# Replacements in an antibody Fv designed against Arabidopsis GNAT10

The starting design was an antibody Fv with no reliably predicted position on its target, the chloroplastic GCN5-related N-acetyltransferase 10 (GNAT10) of Arabidopsis thaliana. All structures and outcomes were computed, by modelling and scoring each complex, rather than measured.

Target sequence: CASTESLTSLTQNNAAEIELKYLVSQHGWDVRRLNRDDEDEIRRVSLVQAEAFHIPLALFDDFFFMFFQAEVLSALLYKLKNSPPDRYACLVAEQTSETETLSSSSVVGVVDVTAQTESSVLRYFPGVEEYLYVSGLAVSKSQRRKKMASTLLKACDVLCYLWGFKLLALRAYEDDAAARNLYSNAGYSVVETDPLWTSTWIGRKRRVLMSKRFS

Starting design: VH: EVQLVESGGGLVQPGGSLRLSCAASGFTFSDYYIHWVRQAPGKGLEWVAYISSSGSYTYYADSVKGRFTISADTSKNTAYLQMNSLRAEDTAVYYCAREWEMPDAFDIWGQGTLVTVSS VL: DIQMTQSPSSLSASVGDRVTITCRASQSISSYLAWYQQKPGKAPKLLIYAASSLQSGVPSRFSGSRSGTDFTLTISSLQPEDFATYYCQQSYSTPYTFGQGTKVEIK

This is the structural model for those sequences.
Amino acid sequence: CASTESLTSLTQNNAAEIELKYLVSQHGWDVRRLNRDDEDEIRRVSLVQAEAFHIPLALFDDFFFMFFQAEVLSALLYKLKNSPPDRYACLVAEQTSETETLSSSSVVGVVDVTAQTESSVLRYFPGVEEYLYVSGLAVSKSQRRKKMASTLLKACDVLCYLWGFKLLALRAYEDDAAARNLYSNAGYSVVETDPLWTSTWIGRKRRVLMSKRFS
Amino acid sequence: EVQLVESGGGLVQPGGSLRLSCAASGFTFSDYYIHWVRQAPGKGLEWVAYISSSGSYTYYADSVKGRFTISADTSKNTAYLQMNSLRAEDTAVYYCAREWEMPDAFDIWGQGTLVTVSS
Amino acid sequence: DIQMTQSPSSLSASVGDRVTITCRASQSISSYLAWYQQKPGKAPKLLIYAASSLQSGVPSRFSGSRSGTDFTLTISSLQPEDFATYYCQQSYSTPYTFGQGTKVEIK
Repeated sequence: CASTESLTSLTQNNAAEIELKYLVSQHGWDVRRLNRDDEDEIRRVSLVQAEAFHIPLALFDDFFFMFFQAEVLSALLYKLKNSPPDRYACLVAEQTSETETLSSSSVVGVVDVTAQTESSVLRYFPGVEEYLYVSGLAVSKSQRRKKMASTLLKACDVLCYLWGFKLLALRAYEDDAAARNLYSNAGYSVVETDPLWTSTWIGRKRRVLMSKRFS
Repeated sequence: EVQLVESGGGLVQPGGSLRLSCAASGFTFSDYYIHWVRQAPGKGLEWVAYISSSGSYTYYADSVKGRFTISADTSKNTAYLQMNSLRAEDTAVYYCAREWEMPDAFDIWGQGTLVTVSS
Repeated sequence: DIQMTQSPSSLSASVGDRVTITCRASQSISSYLAWYQQKPGKAPKLLIYAASSLQSGVPSRFSGSRSGTDFTLTISSLQPEDFATYYCQQSYSTPYTFGQGTKVEIK
């Protein structure tokens, strides 16, 4: 019926959905899907991600950053090219402006959302066959804003609803209190199953699985 | 002590104007969003408007859009609500509220200032 | 706009009673819901954020829960200071909207 067709049109074509451009517009942030036909935007997204997750080296850091960014860009292009539009999205955040722009220079935050079936997650959720995994949440260092990350997470909720999933999942480093508080306030909970099996994590780099259920 | 104090309320005729102030103390004003919420006598709460921490983004309820303007002066730790073309239905206690660090709840409220619009 | 429907609009209860107030959203709002308490002549006070997280300084007899688009505030054992009006509020999308309020009165 009309509502189903309306929801379908919201999710089917990032590049052509001009009239349904923003998933969330709040707090001075507009969140939309990455424009896969805009090469400059794709490069900007890879830079935002690379800057957020790069571990600087003492020597030749600029050289290694260039290769790290190239790997991030390559992974992004692969996902954009090879994933169905209702099973993967790269969401981008930009400042709300009066002169509405799709310029790659306006992107200041990103997050990936991917449909997954990994047993490392599903074993905690009997009856759930697949979930949406939130990863690569990154905010440009030049634009540290308290509400940008939460607005990106609200857009993940919108996709979860539109794609018909019942579960969002992500991982946060155990010792990253700021990230864990961000996710907790957004409605994610540490998985309630027995945590006795944390031996697969390395020391200070241990991660916790967090999830958000719908319905 | 973390505190918001509203001022500027009073009696005004329909079509008149008032400017409300929300003075903040005890926290870094520029780190928070400031909201205005109003409550008509004997009625529930109605969200009115907010201004972003940078001052660059504002958003208004449809009932006040075009008539009310929210602004802030970070040097004075004060937010303002300019209310123009006031109507009888704008009669209410006006609260300012700080949106909590995880932008989804109002953790600090002022005590409110009464605006009465009547002839 | 997202409409928040509270029920009941009022209730009467005795000290020690378990009180439950419901709030239904007109669409999915995930866990972006807060509960406020307001006493006459006073500003609202935050009780619960993120549907179920207890605000610092709020007694543990208050709790919040979510089932789909239905949200519940529970007071496990009503105290004299809990007679007030309670509001839910969604913060999922602008404009933020409140429920119409629930007045909890002495029986």

Numbering is sequential along each chain. Binder residues are marked VH or VL, and unmarked residues belong to the target. Each mutant was made from the working design, the best one up to that point.

1. The mutant VH M102L with VL S91Y/S93D fared as poorly by the score as the starting design and was dropped. A branched side chain in CDR-H3, plus an aromatic ring and an acid in CDR-L3, left the binder's placement uncertain.

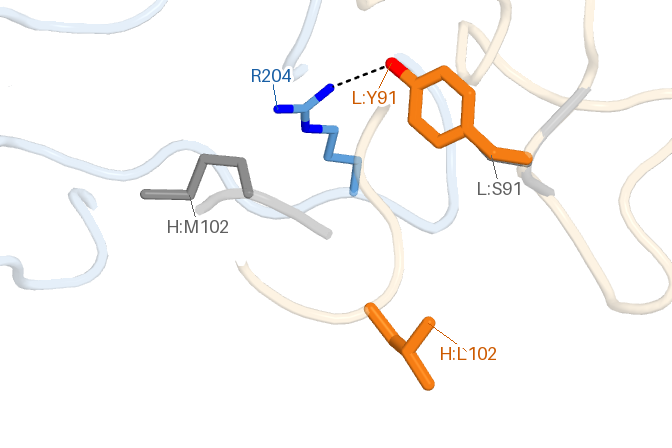
VH M102L and VL S91Y near target R204, with the old binder laid onto the new pose, old side chains in gray, new ones in orange and target residues in blue. Dashes in these pictures mark polar contacts in a single prediction; only those that persist from model to model count as bonds in the text.

2. VH W100Y/M102L brought no predicted improvement and was not kept. With a smaller aromatic ring and a leucine in CDR-H3, the Fv still lacked a dependable binding mode.

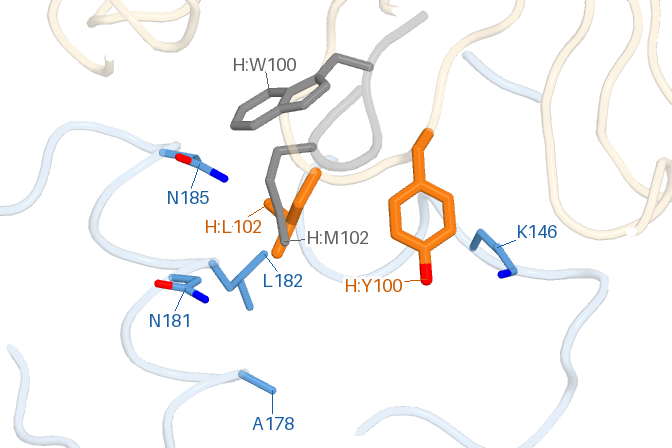
VH W100Y/M102L with target K146, A178, N181, L182 and N185.

3. VH S52D/M102L scored about the same as the starting design, which was retained. The added negative charge in CDR-H2, alongside the CDR-H3 leucine, yielded no contacts certain enough to interpret.

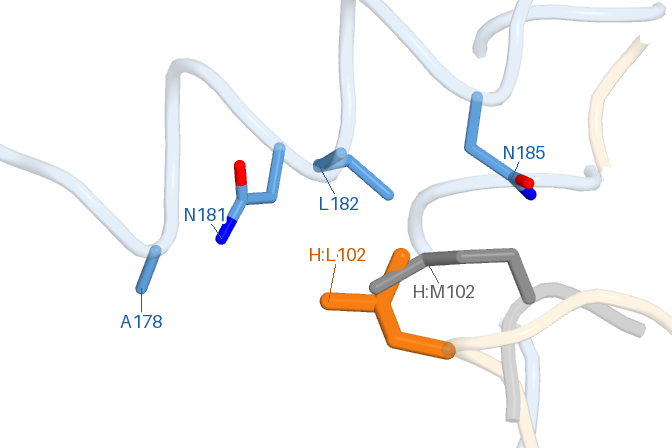
VH M102L with target A178, N181, L182 and N185.

4. For VH S30D/M102L, the prediction was just as poor as for the starting design. The aspartate lay in CDR-H1 this time, but the complex remained ill defined and the mutant was set aside.

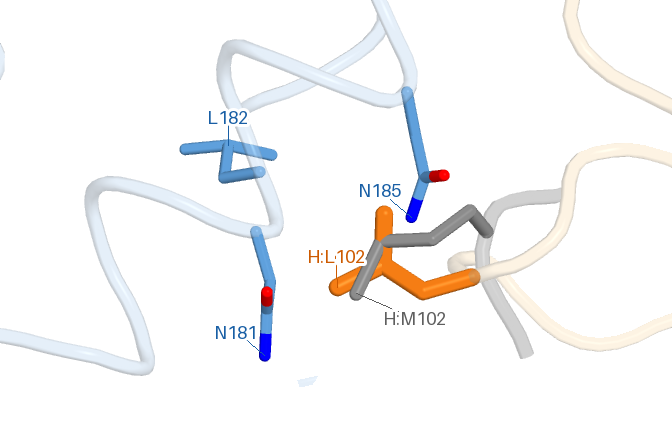
VH M102L with target N181, L182 and N185.

5. VH M102L with VL S91Y was neither superior nor inferior by the score. The CDR-H3 leucine and bulkier CDR-L3 side chain did not settle the binder on a site, so the starting design remained the working design.

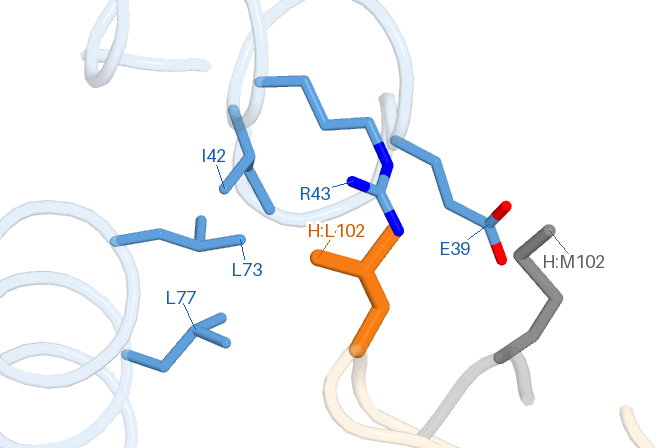
VH M102L with target E39, I42, R43, L73 and L77, the old binder laid onto the new pose.

6. VL Y92W was predicted to improve binding greatly and became the working design. The previously unplaced Fv now had a defined interface, where VL W92 in CDR-L3 lay against K154, D157 and V158 of a target helix and made backbone hydrogen bonds to Q26 and K154. The larger indole probably covered the valine and the aliphatic part of the lysine better than tyrosine could, anchoring the loop.

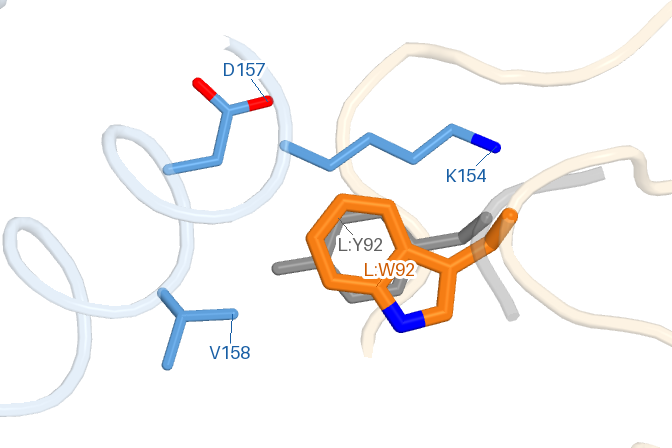
VL Y92W with target K154, D157 and V158.

7. VH Y59S/M102L with VL W92Y was far inferior by the score and was discarded. The defined binding mode disappeared, including the contacts of VL W92 and the packing of VH M102 against S150, L182, N185 and A186. VH Y59 in CDR-H2 had made no consistent contact. Given mutant 6, losing the tryptophan was the likeliest cause, although the other replacements may have contributed.

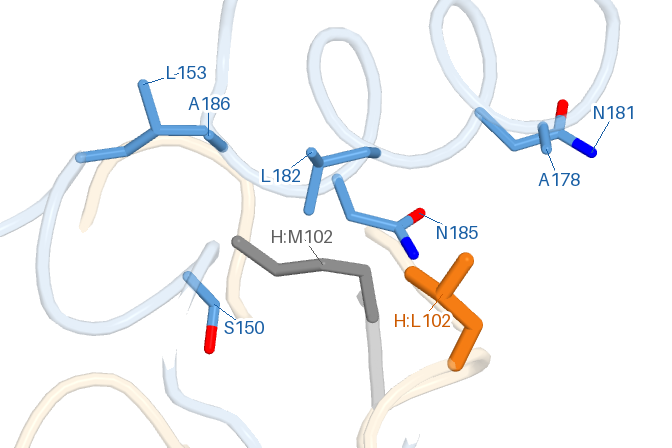
VH M102L with target S150, L153, L182, N185 and A186.

8. Combining VH M102L with VL W92Y/Y96W was predicted to be severely damaging, and the working design stood. VL Y92 kept the backbone hydrogen bond to Q26 but lost the helix contacts, while VH L102 touched only K146 and L182. VL W96 in CDR-L3 reached Q26 as well as H27, and VH Y50 lost its hydrogen bond to H27. Reduced packing on the helices plausibly drove the decline, though the replacements could not be judged separately.

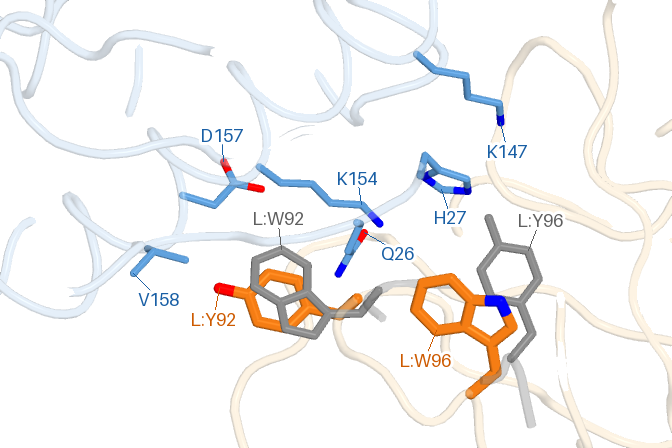
VL W92Y/Y96W with target Q26, H27, K147, K154, D157 and V158.

9. VH E101D/D104E was slightly superior by the score and was carried forward. Both CDR-H3 replacements preserved charge while altering reach. The shorter VH D101 hydrogen-bonded to the backbone of K147 instead of S150 and gained packing against R145. The longer VH E104 kept the salt bridges to K147 and K154 and added a hydrogen bond to S150. Together, the acids may have fitted this basic patch a little better.

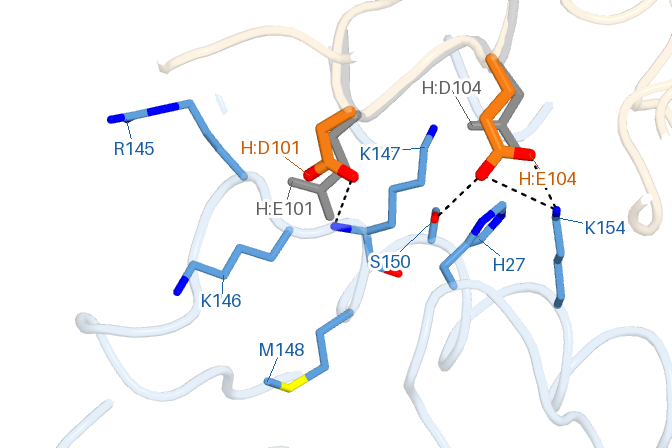
VH E101D/D104E with target H27, R145, K147, S150 and K154.

10. VH S54D with VL S93D was predicted to impair binding and was rejected. VH D54 in CDR-H2 formed a salt bridge to K146 where serine had no stable partner, and VL D93 rested against Q26, which serine had only grazed. Among other shifts, packing was lost between VH W100 and R145, VH M102 and N185, and VL S28 and Y161. These losses may have outweighed the gains, but the contacts gave no clear explanation.

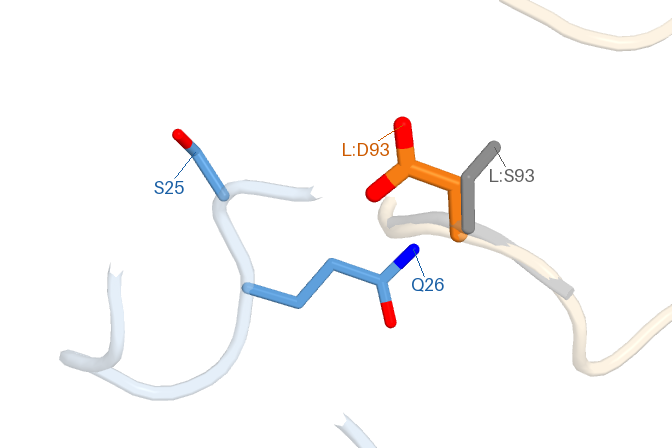
VL S93D with target S25 and Q26.

11. VH G55S with VL S28T was predicted to be tolerated but offered no gain, so it was not adopted. Neither glycine nor serine at VH 55 in CDR-H2 steadily engaged the target. In CDR-L1, VL T28 lacked the serine's contact with Y161, and VL S30 lost contacts with D157 and Y161. New contacts from CDR-H3 to K147 may have compensated.

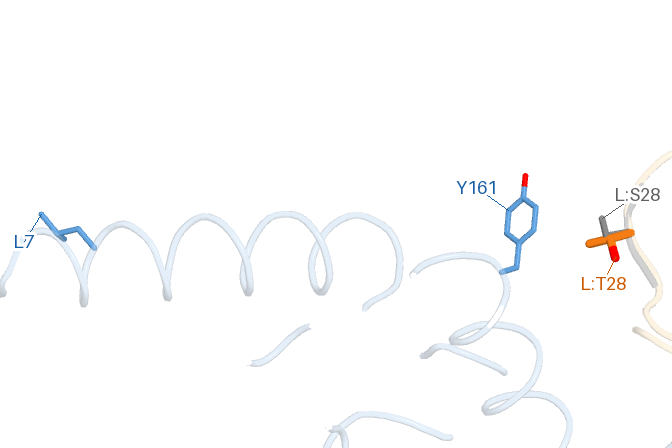
VL S28T with target L7 and Y161.

12. A slight advantage was predicted for VL S28T/Y32W, which became the working design. In CDR-L1, VL Y32 had packed only against K154, whereas VL W32 also reached S150 and A186 and hydrogen-bonded to D157. VL T28 retained the Y161 contact, and VH M102 gained one with A149. An indole can both span neighbouring helices and donate a hydrogen bond, which may explain the gain, although VL Y32W was not tested alone.

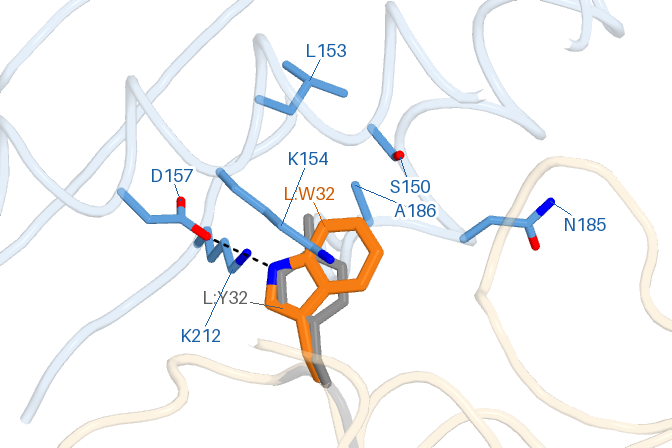
VL Y32W with target S150, K154, D157 and A186.

13. By the score, VH W100R/M102Y was far inferior, and it was abandoned. VH R100 exchanged the tryptophan's packing against R145 for a backbone hydrogen bond to K147. VH Y102 kept the methionine's contacts except A149, while VH Y33 and VH D101 lost packing against K146 and R145, respectively. Positive charge beside this basic loop, a rigid ring replacing flexible methionine, or both could have been responsible.

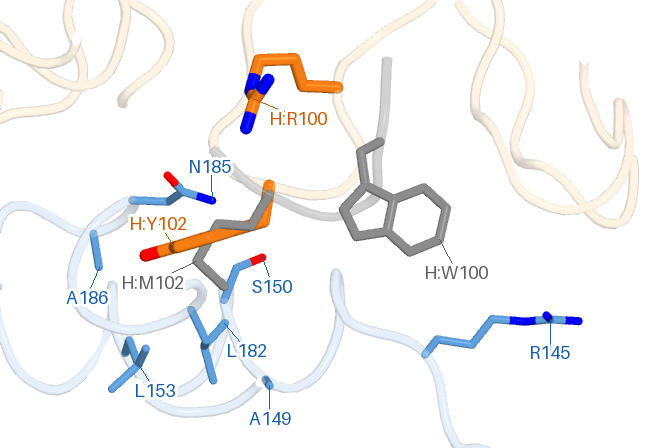
VH W100R/M102Y with target R145, A149, S150, L182, N185 and A186.

14. VH Y50H with VL T28Y was predicted to be damaging and was not retained. In CDR-H2, VH Y50 had packed against and hydrogen-bonded to H27, which the shorter histidine scarcely reached. VL Y28 kept the Y161 contact, adding packing against F214 and a hydrogen bond to the D157 backbone. These gains may not have offset the looser hold on H27 and the loss of some packing against R145 and K146.

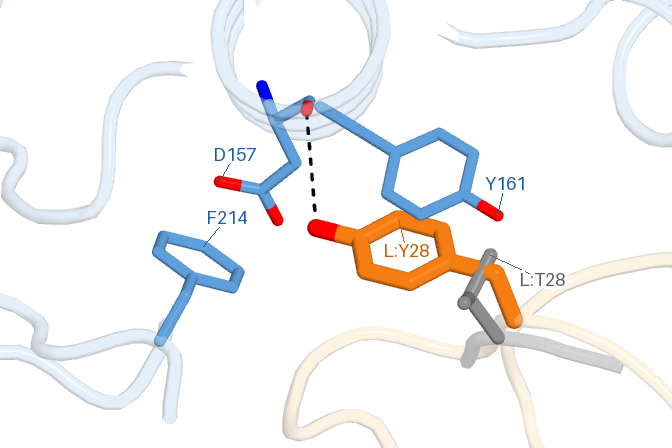
VL T28Y with target D157, Y161 and F214.

The best design overall was mutant 12, carrying VH E101D/D104E and VL S28T/Y32W/Y92W. It was far superior to the starting design by the score, and its interface was predicted with confidence.

Final design: VH: EVQLVESGGGLVQPGGSLRLSCAASGFTFSDYYIHWVRQAPGKGLEWVAYISSSGSYTYYADSVKGRFTISADTSKNTAYLQMNSLRAEDTAVYYCAREWDMPEAFDIWGQGTLVTVSS VL: DIQMTQSPSSLSASVGDRVTITCRASQTISSWLAWYQQKPGKAPKLLIYAASSLQSGVPSRFSGSRSGTDFTLTISSLQPEDFATYYCQQSWSTPYTFGQGTKVEIK

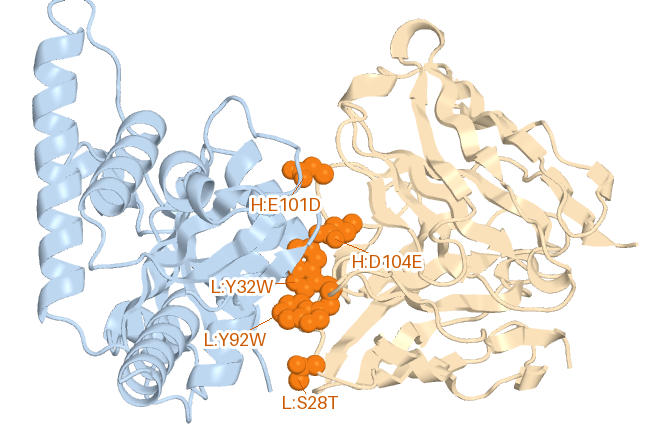
The final complex, with the target in pale blue, the binder in pale orange and side chains that differ from the start as orange spheres.

Above all, the predictions favored tryptophan at VL 92, against the helical face formed by K154, D157 and V158. More modestly, they favored tryptophan at VL 32, introduced with threonine at VL 28. Acids suited the basic patch: VH D31 paired with R145, VH E99 with K147 and VH E104 with K154, while VH D101 held the K147 backbone. The modelled interface also rested on aromatic VH W100 against R145, flexible VH M102 between the helices bearing S150 and L182, and tyrosines at VH 50, VH 57 and VL 96 around H27.

The predictions argued against tyrosine at VL 92 and, on the evidence of combined replacements only, against arginine at VH 100, leucine or tyrosine at VH 102, histidine at VH 50, and additional acids at VH 54 and VL 93.